Designing a minibinder against nitrogen regulatory protein P-II

The target is P-II from Sphingomonadales, a member of a family of signalling proteins that regulate nitrogen metabolism.

Target sequence: MVETVIRKRIEILVDTPLIPHIIDLLKKVDMSGWSVIHVDSGGGRDGEWSDDDFTGASAKSIILVIASEEKTNNLVDLIAPILDSHRLLLTVANVAVVRGHKF

The starting binder has 89 residues: SRKKEVSRMLLALLQRVLDNAENVEKLKEYIDEAKEFREKYKDELSDIEKNLLVQLVQHSEEAIRKLSFRPLKKFVVQAMRIVRGEIAQ

Backbone model:
Amino acid sequence: MVETVIRKRIEILVDTPLIPHIIDLLKKVDMSGWSVIHVDSGGGRDGEWSDDDFTGASAKSIILVIASEEKTNNLVDLIAPILDSHRLLLTVANVAVVRGHKF
Amino acid sequence: SRKKEVSRMLLALLQRVLDNAENVEKLKEYIDEAKEFREKYKDELSDIEKNLLVQLVQHSEEAIRKLSFRPLKKFVVQAMRIVRGEIAQ
Repeated sequence: MVETVIRKRIEILVDTPLIPHIIDLLKKVDMSGWSVIHVDSGGGRDGEWSDDDFTGASAKSIILVIASEEKTNNLVDLIAPILDSHRLLLTVANVAVVRGHKF
Repeated sequence: SRKKEVSRMLLALLQRVLDNAENVEKLKEYIDEAKEFREKYKDELSDIEKNLLVQLVQHSEEAIRKLSFRPLKKFVVQAMRIVRGEIAQ
């Protein structure tokens, strides 16, 4: 039987130049690790966008973190003040992590 | 406020970089200006703006080294949007 542990999966959709700031916040709440995922294109109520060099201002990335509930809450508190002003999308889900004791 | 005035100064610097992004001598001048700006206004600049200034220097140096200016222009356009978000905050 393979062990699973319940943890939070955090996804943060951000403008790519904001990544260093978000990483600084991750370090402040002592996150053990993260991944950065480039986003090729997206869409919403204001239309569609792509990672087109001409429109450059639309390039976004997703930062993926697996963390405890406590560290997740601390991160959410740090990000909340800039959610609207910098158009971040922060989602949190409960996930079963296979062999997740180190998360 | 004083912090918003500094953010508007940063926006003006970014606009000048964009306007002269393919001019190597101007980029060298703006690299020095960005470093001095970050130090001079370190108490007024947000952590986001400080990170953008570091990235501005990095992208500008890369553009000069490679003579490839499109990545710098793309960064500057995004940085200007982010600074406008700091002003609106």

The site on the target combines a helical stretch, including Pro17, Leu18, Pro20, His21 and Asp24, with nearby loops bearing Asp51, Ala57, Ala59, Ser85 and His86. The binder faces it with helices 3 and 4.

All structures and effects on binding here are computed, not measured. Each trial mutates the reference, meaning the best binder so far.

1. Q: What do Glu33→Gln and Ile87→Leu do? A: The pair comes out ahead in the prediction and becomes the reference. Neither position, in helices 2 and 4 respectively, has a lasting target contact before or after. Binder Gln89 gains a hydrogen bond to target Ser85, but the contacts do not reveal how either mutation contributes.

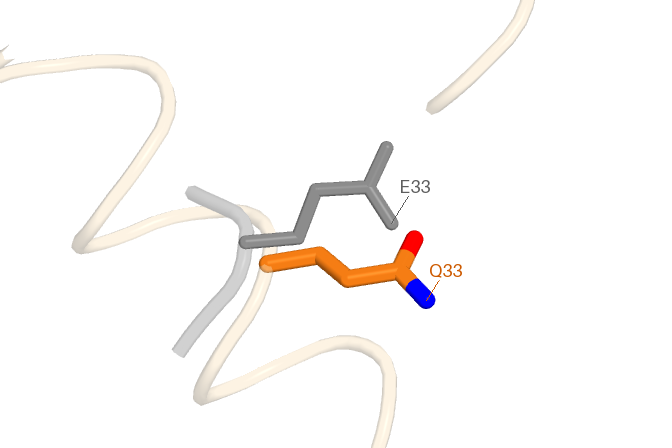
Glu33→Gln, with no target residue near enough to draw; close-ups show old side chains gray, new ones orange and target residues blue. Here and below, any dashes link polar atoms that lie close in one sampled model; the text counts only contacts that most of the models share.

2. Q: How does Asn51→Tyr, in helix 3, fare? A: It ranks far lower and is dropped. Asparagine rests against target Pro20 and hydrogen-bonds to target Asp24, whereas the tyrosine variant cannot be placed reliably. The long aromatic side chain may be too large for this spot.

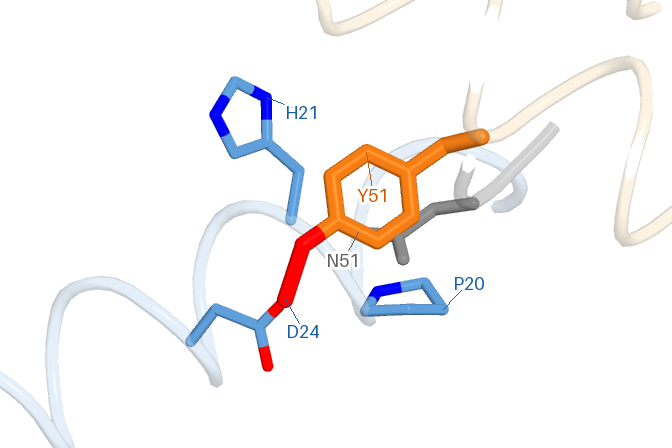
Asn51→Tyr beside target Pro20, His21 and Asp24.

3. Q: What follows from Ile82→Thr, in helix 4? A: A predicted loss, so isoleucine stays. It packs against target Pro17 and Leu18, while threonine only grazes these and target His86. A smaller, more polar side chain probably covers this hydrophobic patch less well.

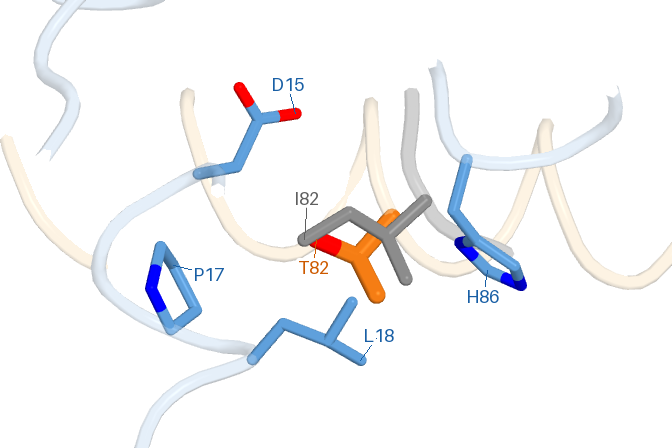
Ile82→Thr with target Pro17, Leu18 and His86.

4. Q: What about Phe75→Met with Ile82→Gln? A: The variant falls far behind in the prediction and is set aside. Both original helix 4 residues lie against target Pro17, and without them no dependable binding arrangement emerges. Poorer hydrophobic cover is a plausible cause, though the two effects cannot be separated.

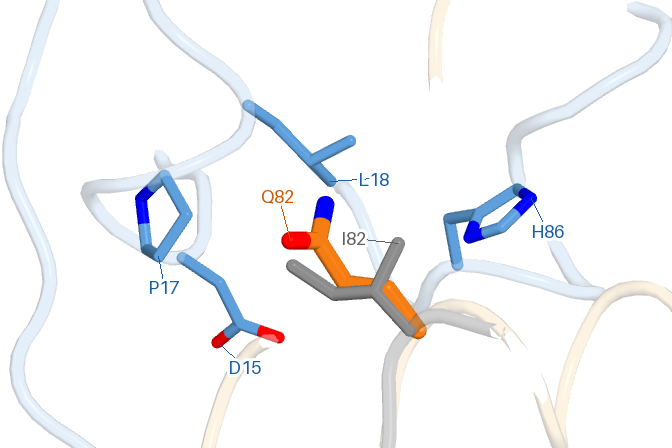
Ile82→Gln, laid onto the reference pose, near target Pro17, Leu18 and His86.

5. Q: How does Ile82→Leu compare? A: It ranks about level, and the reference stands. Leucine keeps the packing against target Pro17 and Leu18 and also reaches target His86, adding a backbone hydrogen bond. Meanwhile, binder Asn51 loses its bond to target Asp24, and binder Gln55 its contact with target Pro20. These shifts may cancel out.

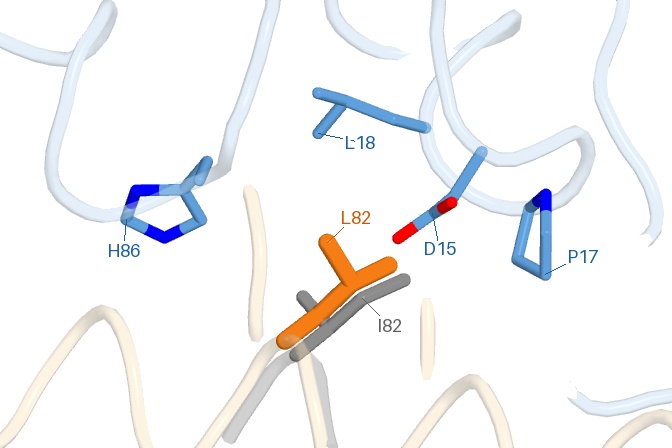
Ile82→Leu among target Pro17, Leu18 and His86.

6. Q: What happens with Gln78→Leu and Ile82→Phe? A: They bring a large predicted loss and are discarded. Gln78, in helix 4, hydrogen-bonds to the backbone of target Ala57 and Ala59, which leucine's side chain cannot do. Phenylalanine may also crowd target Pro17 and Leu18. Either could explain why the modelled complex becomes uncertain.

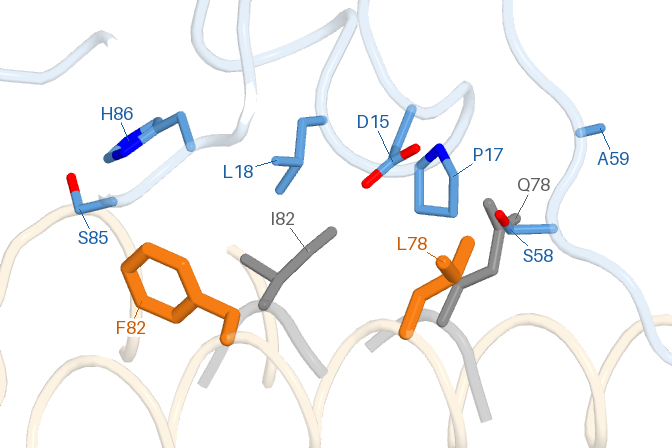
Gln78→Leu and Ile82→Phe with target Pro17, Leu18, Ala59 and His86.

7. Q: Where do Asp47→His and Phe75→Ser leave the design? A: It ranks far lower, so neither is kept. Asp47, in helix 3, only brushes target His21, while Phe75 packs against target Pro17. The variant has no trustworthy placement. Losing the aromatic ring seems the likelier cause, but neither mutation is tested alone.

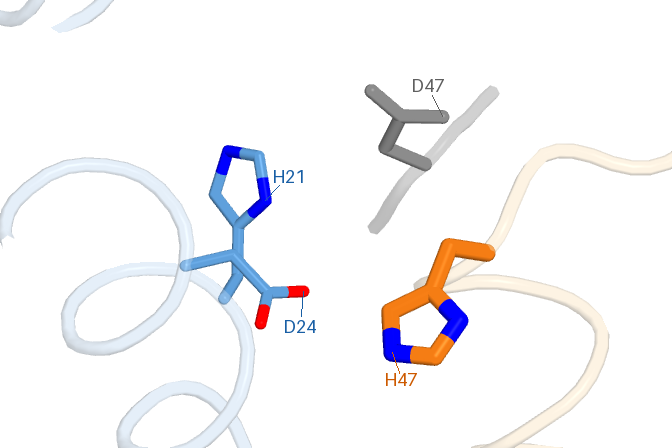
Asp47→His near target His21 and Asp24.

8. Q: What is the effect of Lys74→Arg with Glu86→Thr, both in helix 4? A: The prediction is essentially unchanged, and the reference stays. Arginine preserves the salt bridge to target Asp51, trading a hydrogen bond to its backbone for contact with target Gly56. Threonine retains the hydrogen bond to target His86 but not the packing. Binder Asn51 loses its bond to target Asp24, and binder Arg70 its contact with target Phe54.

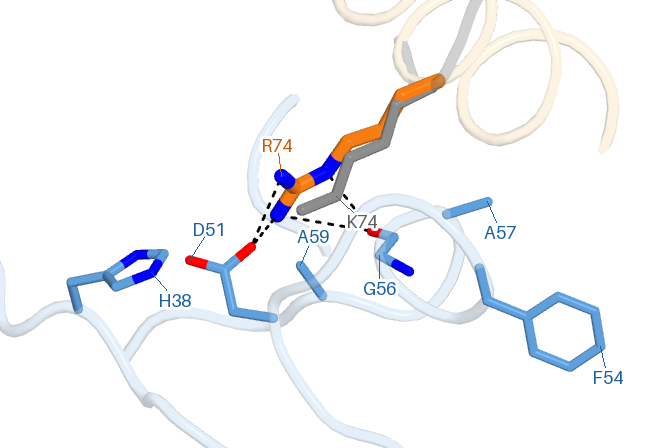
Lys74→Arg with target Asp51, Phe54 and Gly56.

9. Q: How do Gln78→Ile and Arg81→Phe fare? A: They come out far behind in the prediction and are dropped. The original helix 4 residues hydrogen-bond to the backbone of the target loop spanning Gly56 to Ala59. Two nonpolar side chains cannot supply those bonds, which may be why no convincing complex results.

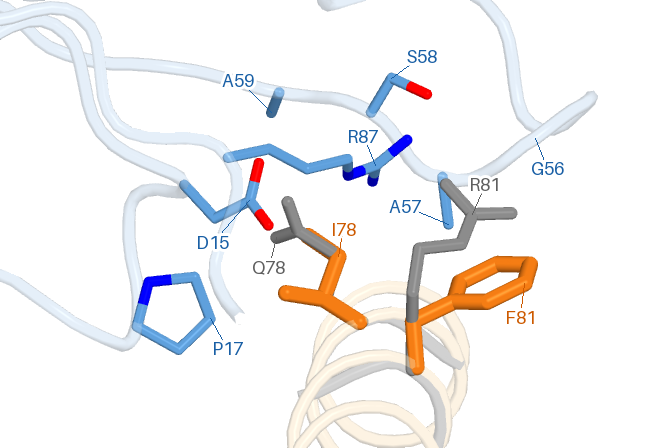
Gln78→Ile and Arg81→Phe, laid onto the reference pose, beside target Gly56, Ala57, Ala59 and Arg87.

10. Q: What does Asn51→His do? A: It yields a predicted gain and is carried forward. Histidine keeps asparagine's contact with target Pro20 and its hydrogen bond to target Asp24, and adds packing against target His21. Its compact polar ring seems to fit where the larger tyrosine does not.

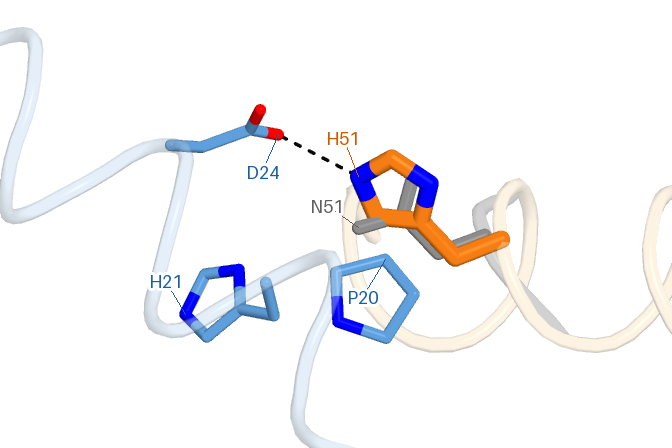
Asn51→His beside target Pro20, His21 and Asp24.

11. Q: What about Tyr41→Asn with Gly85→Arg? A: This design ranks higher and takes over as the reference. Position 41, in helix 2, has no persistent target contact either way. In helix 4, Gly85 scarcely reaches the target, whereas arginine forms a salt bridge with target Asp15 and lies against target His86. Binder Arg81 also ceases to sit near the like-charged target Arg87. The salt bridge plausibly helps, though neither mutation is isolated.

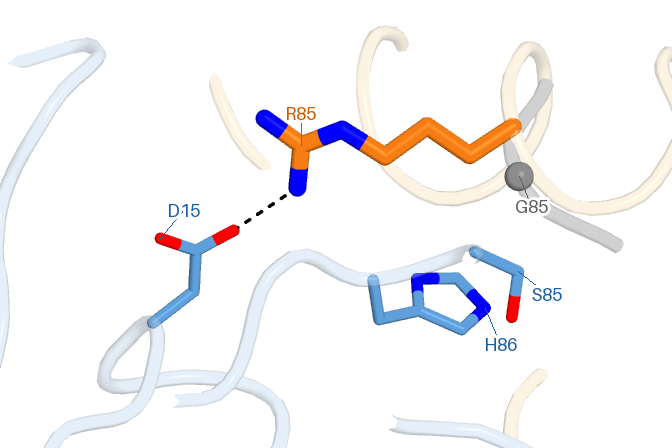
Gly85→Arg with target Asp15, Ser85 and His86.

12. Q: What comes of Gln55→Met and Ile82→His? A: The predicted loss is large, and both are rejected. Gln55, in helix 3, hydrogen-bonds to the backbone of target Pro17, and Ile82 packs against that same proline. Methionine cannot donate that bond, and histidine brings polarity to a hydrophobic patch. Either may account for the variant's uncertain placement.

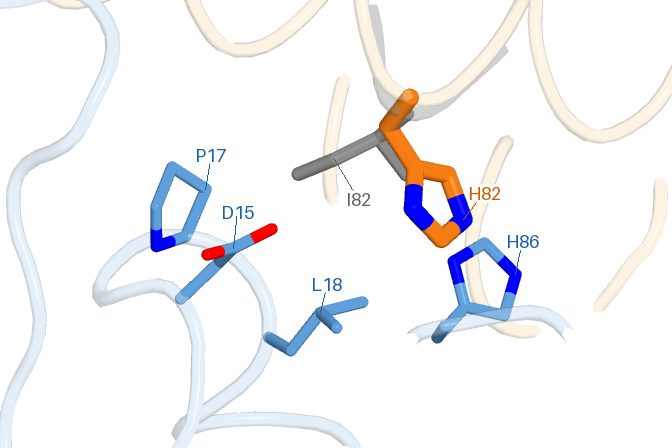
Ile82→His, laid onto the reference pose, near target Pro17, Leu18 and His86.

13. Q: How does Glu49→Ala with His51→Asn compare? A: It comes out behind in the prediction, so the reference holds. Position 49, in helix 3, makes no stable target contact in either form. Asparagine still touches target Pro20 but lacks histidine's contacts with target His21 and Asp24. Binder Gln78 also loses packing against target Ala59, and binder Glu86 its hydrogen bond to target His86. Trial 10 suggests that the reversal at position 51 is responsible.

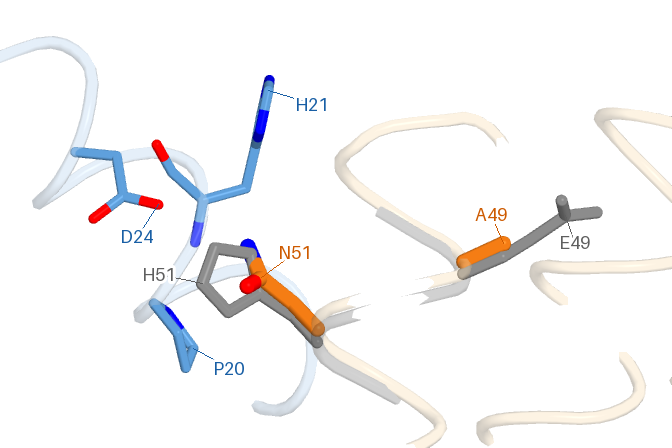
His51→Asn and Glu49→Ala, with target Pro20, His21 and Asp24.

14. Q: What do Lys73→Asn and Phe75→Val do in helix 4? A: Together they rank far lower and are not kept. Lys73 has no regular target partner, while Phe75 covers target Pro17. The new complex is too uncertain to interpret. Valine may be too short, although every replacement of Phe75 comes with a second mutation.

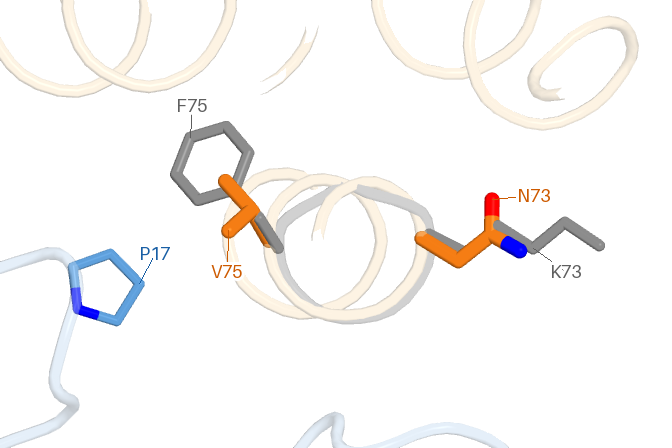
Lys73→Asn and Phe75→Val, laid onto the reference pose, with target Pro17.

15. Q: What follows from Gln78→Glu? A: A large predicted loss, so glutamine stays. It nestles against target Pro17, Ser58 and Ala59 and hydrogen-bonds to the backbone of the last. With glutamate, no reliable arrangement is found. Though similar in shape, glutamate is negatively charged and lacks the amide's hydrogen-bond donor, suggesting that shape alone is insufficient here.

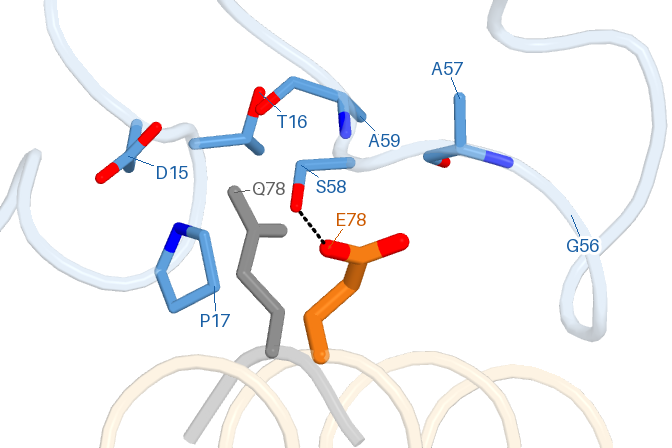
Gln78→Glu among target Asp15, Pro17, Ser58 and Ala59.

16. Q: How do His51→Ile and Gln78→Thr fare? A: They land far behind in the prediction, leaving the reference unchanged. Isoleucine cannot reproduce histidine's hydrogen bond to target Asp24, and threonine may be too short to reach the backbone of target Ala59. The variant's placement is unresolved, as is each mutation's share of the loss.

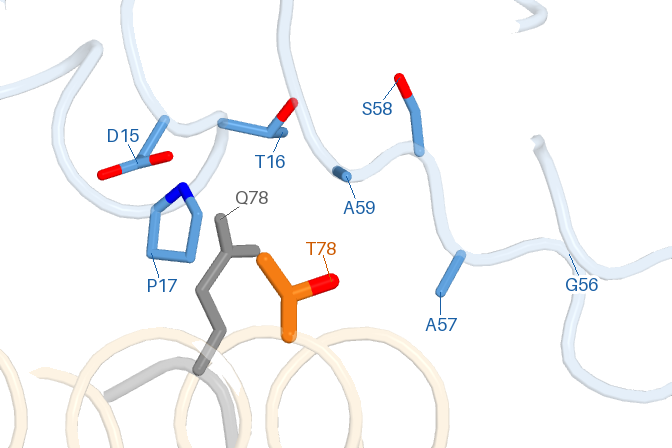
Gln78→Thr near target Pro17, Ser58 and Ala59.

The best design comes from trial 11 and ranks far higher than the start, with a confidently predicted interface. It carries Glu33→Gln, Tyr41→Asn, Asn51→His, Gly85→Arg and Ile87→Leu.

Final sequence: SRKKEVSRMLLALLQRVLDNAENVEKLKEYIDQAKEFREKNKDELSDIEKHLLVQLVQHSEEAIRKLSFRPLKKFVVQAMRIVRRELAQ

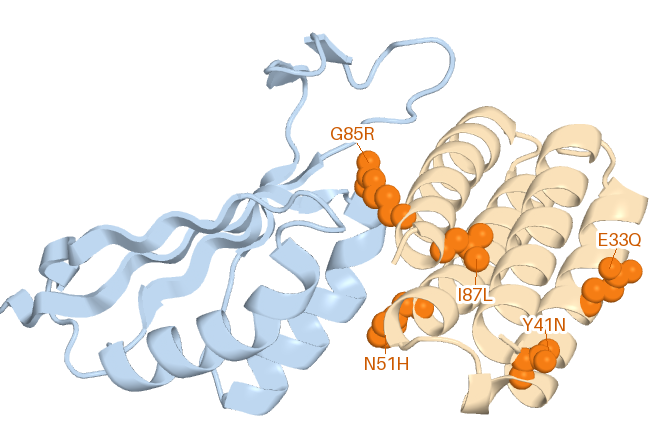
The final complex, with the target pale blue, the binder pale orange and side chains that differ from the start as orange spheres.

The predictions favor a binder that covers target Pro17 and Leu18 with hydrophobic side chains: isoleucine or leucine at position 82 and probably phenylalanine at 75, alongside the untested Ile48. Around this patch they favor specific polar partners. Binder Gln78 offers a neutral amide to the backbone of target Ala59, and binder His51 offers a compact ring that bonds to target Asp24. Paired mutations also hint at the value of binder Gln55 by target Pro17 and binder Arg85 opposite target Asp15. Binder positions 74 and 86 appear more tolerant.

The clearest choices to avoid in the binder are tyrosine at 51, glutamate at 78 and threonine at 82. Combinations that remove Phe75, or replace hydrogen-bond partners of the target backbone with nonpolar side chains, are also strongly disfavored in the predictions.